# Side-chain requirements of a minibinder against a Cryptodira C-type lectin domain

The target is a C-type lectin domain-containing protein from Cryptodira, possibly a single domain of it, with the sequence: LVSFFFSVMAFKTQQSCPPPRPDSCADGWIGYKGKCYYFTEAEGNWTYSRSRCSALGASLAGIDTKQDLDFMLRYKGTTDPWIGLQRGTDREWKWVNGTKFNLLFEVRGDADCAYLKETAVSASRCYIMRSWICNKPYASSTEGRFTQTH

The starting design is a 68-residue minibinder: LIALVEYILRNYPDIDPAVRAMMEELLIHYKIDYAAYQENPDMPPEDIERLRETRGFLERMAARILAQ

The site consists mainly of two loop segments of the target, one carrying E43, G44 and N45 and the other R125, Y127, I128 and M129, together with the helical residue Y48. The binder meets it through A18, M22, E25, L26 and H29 of helix 2 and R50, F57 and M61 of helix 3.

All structures and outcomes here reflect a computed view of the interface, not laboratory measurements. Each mutant is made from, and compared with, the parent sequence, meaning the best design up to that point. Mutations always refer to the binder.

## 1. F57→R

Carrying F57→R, the binder is predicted to bind far worse than the parent sequence. The phenylalanine, in helix 3, rests against the target's E43 and M129, whereas the mutant has no reliably modelled placement. Arginine could in principle pair with E43, but its long, charged side chain may be hard to accommodate beside M129.

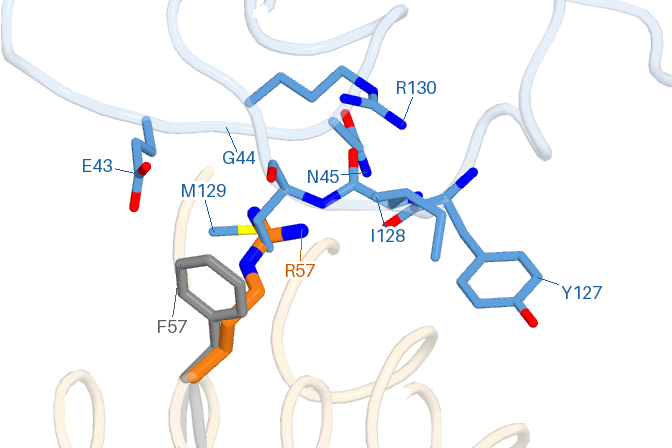
F57→R, laid onto the earlier pose near E43 and M129, with the old side chain gray, the new one orange and target residues blue. Here and below, any dashes link polar atoms that lie close in one sampled model; the text counts only contacts that most of the models share.

## 2. V19→E

V19→E is likely to be neutral for binding relative to the parent sequence, and is not retained. The valine, in helix 2, makes no consistent target contact, and glutamate only grazes the target's Y48. Elsewhere, the binder's R50 stops packing against the target's R125. Position 19 appears peripheral enough to tolerate a charge.

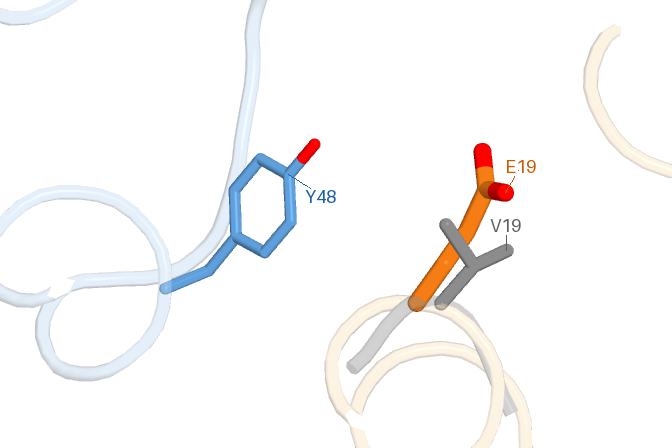
V19→E beside the target's Y48.

## 3. E25→L

For E25→L, the predicted result is a large loss of binding relative to the parent sequence. The glutamate, in helix 2, hydrogen-bonds to the target's N45 and lies against Y127. Leucine cannot form that bond, and no dependable complex emerges, suggesting that nonpolar surface alone is insufficient here.

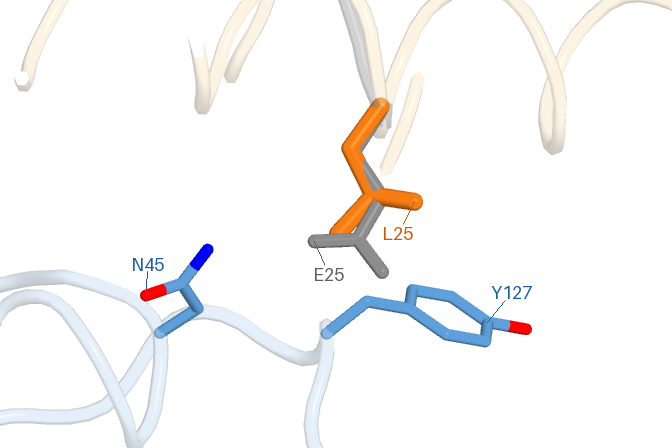
E25→L, laid onto the earlier pose near the target's N45 and Y127.

## 4. H29→L

With H29→L, the binder is expected to bind much more weakly than the parent sequence. The histidine lies one helical turn beyond E25 and also packs against the target's Y127. The mutant's position on the target is uncertain; a flat, polar ring may complement the tyrosine better than a branched aliphatic group does.

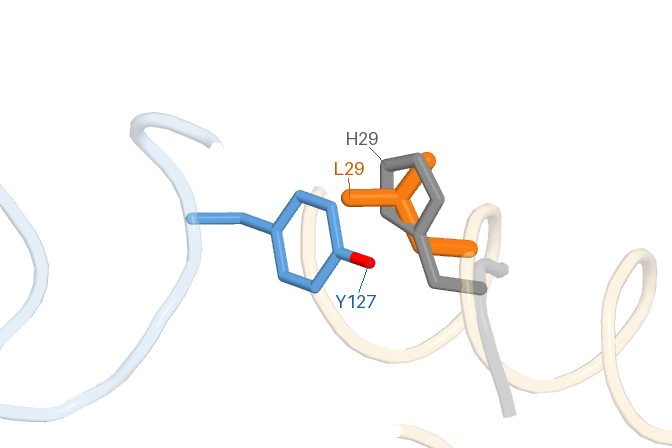
H29→L beside the target's Y127.

## 5. E25→M

E25→M is likely to be strongly detrimental to binding relative to the parent sequence, and yields no convincing arrangement of the chains. Methionine is unbranched and flexible, so leucine's shape is probably not the whole explanation at this position. Both remove the carboxylate presented to the target's N45 and Y127.

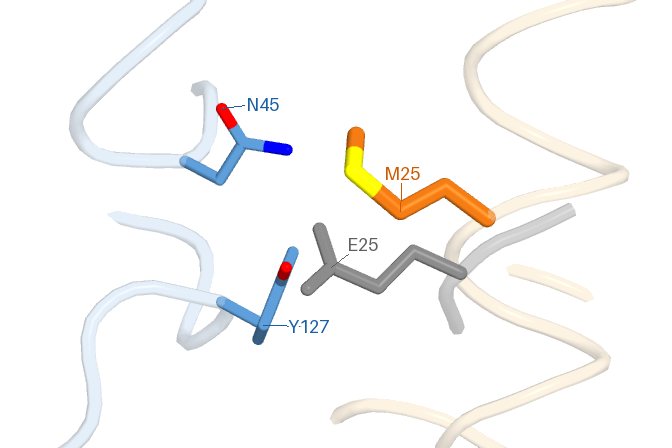
E25→M near the target's N45 and Y127.

## 6. M22→L

The computed result for M22→L is a large loss of binding against the parent sequence. The methionine reaches from helix 2 to the target's G44, N45, Y48 and M129, linking both loop segments and the helix. Leucine is similarly hydrophobic, yet the mutant cannot be placed with confidence, which points to a need for methionine's reach and flexibility.

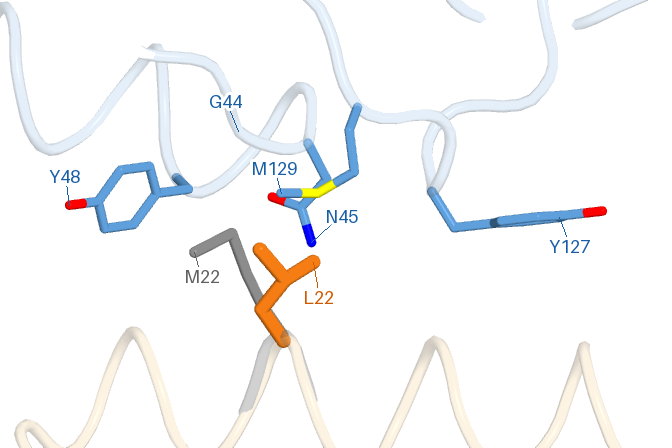
M22→L, laid onto the earlier pose among the target's G44, N45, Y48 and M129.

## 7. L26→R

Bearing L26→R, the binder is predicted to bind far worse than the parent sequence. The leucine, in helix 2, forms a hydrophobic contact with the target's M129, and the mutant has no well-defined docking geometry. Burying arginine's charge against methionine would plausibly cost hydration with little in return.

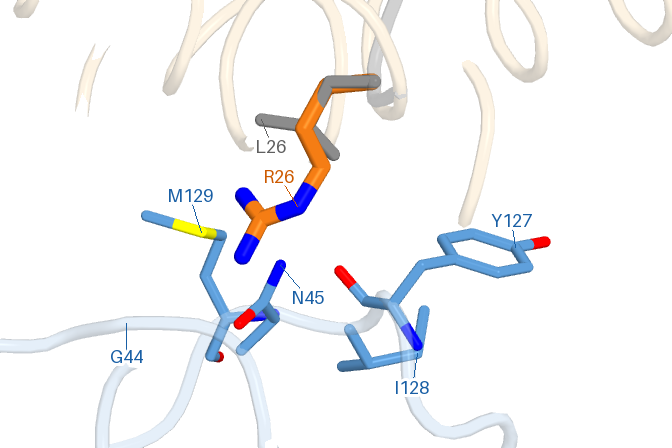
L26→R, laid onto the earlier pose near the target's Y127, I128 and M129.

## 8. M22→V

M22→V is expected to be highly detrimental to binding compared with the parent sequence, and the modelled complex is again unreliable. Valine is probably too short to span the target's G44, N45, Y48 and M129, and it is less favorable in a helix. As with leucine, hydrophobicity alone does not replace methionine.

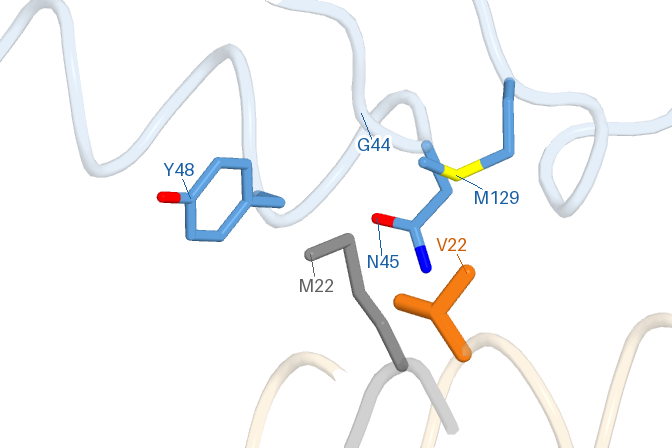
M22→V among the target's G44, N45, Y48 and M129.

## 9. E25→K

For E25→K, the prediction is a large loss of binding relative to the parent sequence, with no trustworthy pose. Lysine is long and polar, but it reverses the charge beside the target's N45 and Y127 and cannot accept a hydrogen bond. Taken with leucine and methionine, it suggests a preference for the carboxylate itself.

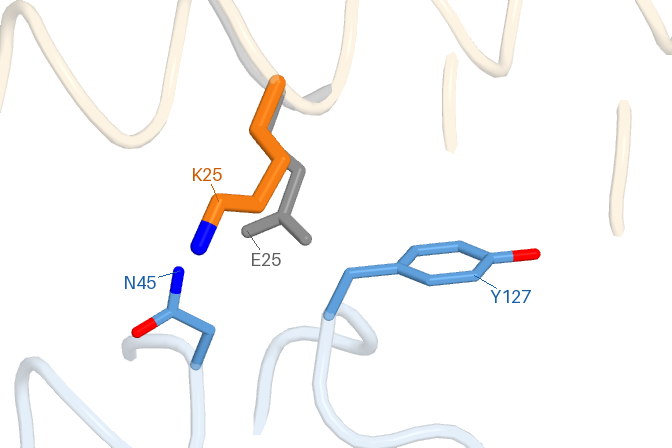
E25→K, laid onto the earlier pose near the target's N45 and Y127.

## 10. F57→V

Carrying F57→V, the binder is modelled as binding much worse than the parent sequence, and no clear binding mode is found. Valine may give up the ring's packing against the target's E43 and M129 without supplying another interaction. The starting design remains the parent sequence.

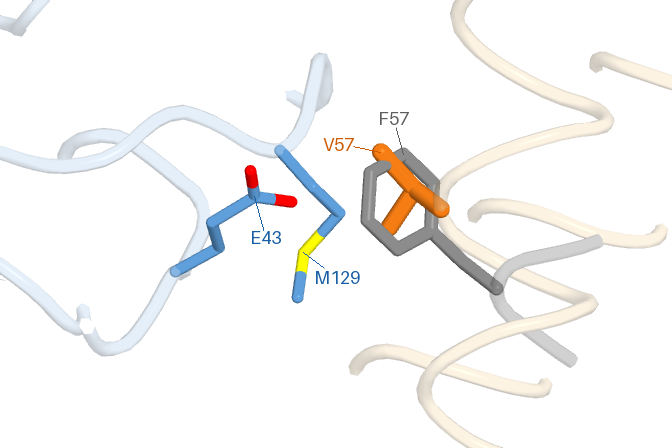
F57→V near the target's E43 and M129.

## 11. R50→E

R50→E is likely to be beneficial for binding relative to the parent sequence, and is carried forward. The arginine, in helix 3, packs against the target's R125 and I128, bringing two positive charges together. Glutamate keeps the I128 contact, forms a salt bridge with R125 and hydrogen-bonds to S124, so replacing repulsion with attraction is a reasonable explanation.

Helix 2 also adjusts. The binder's L26 now touches the target's Y127, and D33 gains a salt bridge with R125 and a hydrogen bond to Y127, while E25 loses its bond to N45.

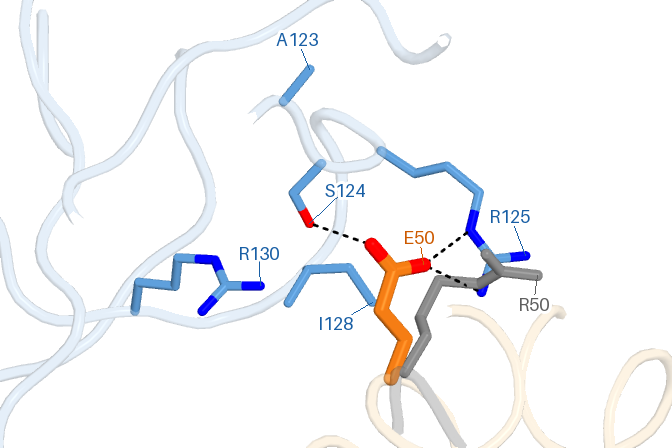
R50→E near the target's S124, R125 and I128, with the old binder laid onto the new pose.

## 12. E50→G

For E50→G, the computed outcome is a loss of binding relative to the parent sequence, which keeps E50. Glycine gives up the bonds to the target's S124 and R125 and only brushes R125 and I128. Avoiding a positive charge thus seems to be only part of the requirement: a side chain should also occupy this space. Glycine may additionally loosen the helix.

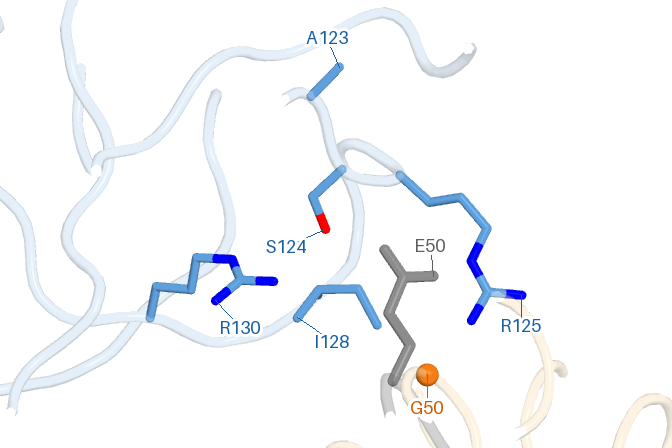
E50→G near the target's S124, R125 and I128.

## 13. F57→N

With F57→N, the binder is predicted to bind far better than the parent sequence, and R50→E/F57→N becomes the new parent sequence. Asparagine gives up the ring's packing on the target's E43, but stays against M129 and hydrogen-bonds to its backbone. A short amide may suit this exposed loop backbone in a way that nonpolar valine and long arginine do not, although both were examined before position 50 changed.

Elsewhere, the binder's M61 regains its packing on M129, and its E53 no longer sits close to the target's like-charged D80; both may contribute. The hydrogen bonds from the binder's D33 to Y127 and from E50 to S124 are lost.

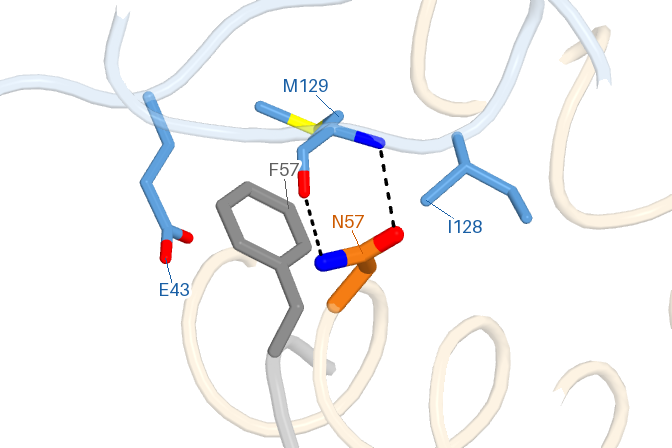
F57→N near the target's E43, I128 and M129.

## 14. E49→Q

E49→Q is expected to be neutral for binding relative to the parent sequence, and is not adopted. The glutamate, in helix 3, has only a marginal contact with the target's K117, and glutamine makes no persistent contact. This charge appears to contribute little in this background.

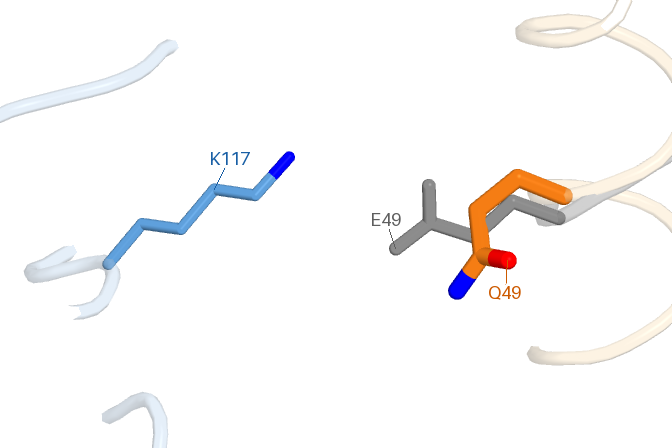
E49→Q near the target's K117.

## 15. R60→Y

The predicted result for R60→Y is a large loss of binding against the parent sequence. The arginine, in helix 3, forms a salt bridge with the target's E43, which tyrosine scarcely reaches. The ion pair probably helps secure this edge of the interface, and a neutral ring does not substitute for it.

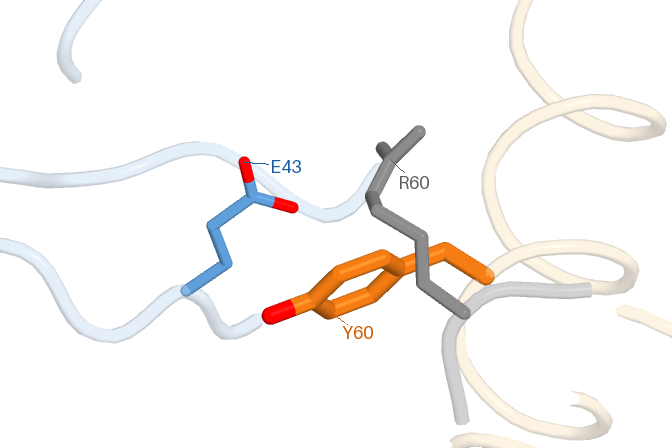
R60→Y near the target's E43.

## 16. E25→L

Carrying E25→L, now alongside R50→E/F57→N, the binder is predicted to bind worse than the parent sequence. The loss is milder than in the starting design, and leucine packs against the target's Y127 just as glutamate does. Because this parent sequence already lacks the hydrogen bond to N45, that bond cannot fully account for the preference for glutamate. The contacts leave the difference unexplained.

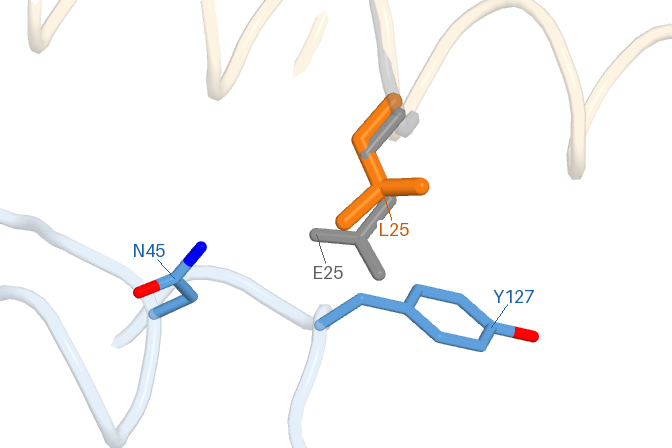
E25→L beside the target's N45 and Y127.

## 17. E50→F

E50→F is likely to be beneficial for binding relative to the parent sequence, and is kept. Phenylalanine forfeits glutamate's salt bridge with the target's R125 but packs across S124, R125 and I128. The binder's D47 now pairs with R125 instead, although E53 again approaches the target's D80.

An aromatic ring can lie favorably against both arginine and isoleucine. Across arginine, glutamate, glycine and phenylalanine, position 50 therefore appears to reward filling the space without a positive charge, and negative charge can be supplied nearby.

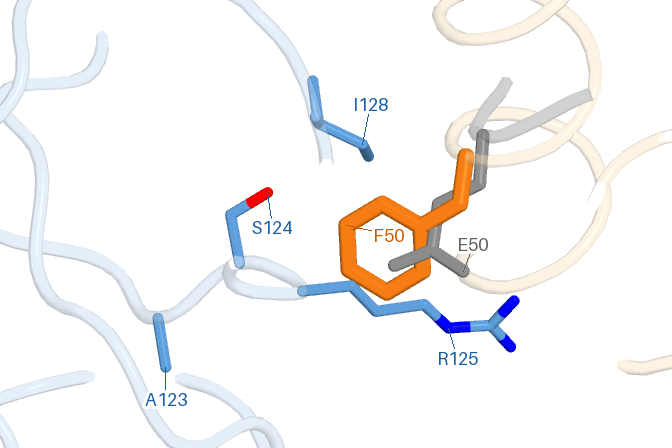
E50→F near the target's S124, R125 and I128.

## The final design and what the target favors

The best design overall is R50→F/F57→N. It has a confidently modelled interface and is predicted to bind far better than the starting design.

Its sequence is: LIALVEYILRNYPDIDPAVRAMMEELLIHYKIDYAAYQENPDMPPEDIEFLRETRGNLERMAARILAQ

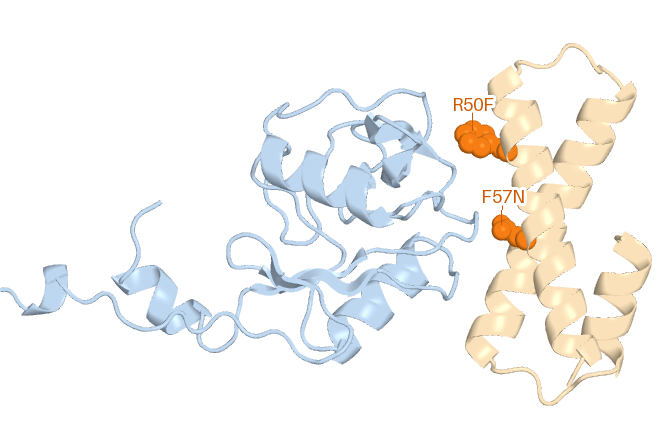
The final complex, with the target pale blue, the binder pale orange and the side chains that differ from the start as orange spheres.

The predictions favor an interface centered on the target's Y127, I128 and M129. On binder helix 2, they favor flexible methionine at 22, glutamate at 25, hydrophobic leucine at 26 and histidine at 29, with the last three lying against Y127. On helix 3, they favor an aromatic ring at 50 over R125 and I128, a short amide at 57 for the M129 backbone, and arginine at 60 opposite E43.

Other contacts surround this core in the final model. The binder's A18 packs on Y48 and M61 on M129, while D33 and D47 pair with R125 and E53 with R130, despite its proximity to D80. None of these binder positions is tested by mutation. The binder's E49 also pairs with K117 in the final model, but it and position 19 each tolerate the one substitution examined earlier.

The predictions argue against a positive charge or glycine at 50, arginine at 26 or 57, valine at 57, and branched aliphatic residues at 22 or 29. They also disfavor exchanging the charge at 25 for a nonpolar or positive side chain, or that at 60 for tyrosine. The target appears to favor closely fitted packing combined with well-placed polar groups, rather than hydrophobicity alone.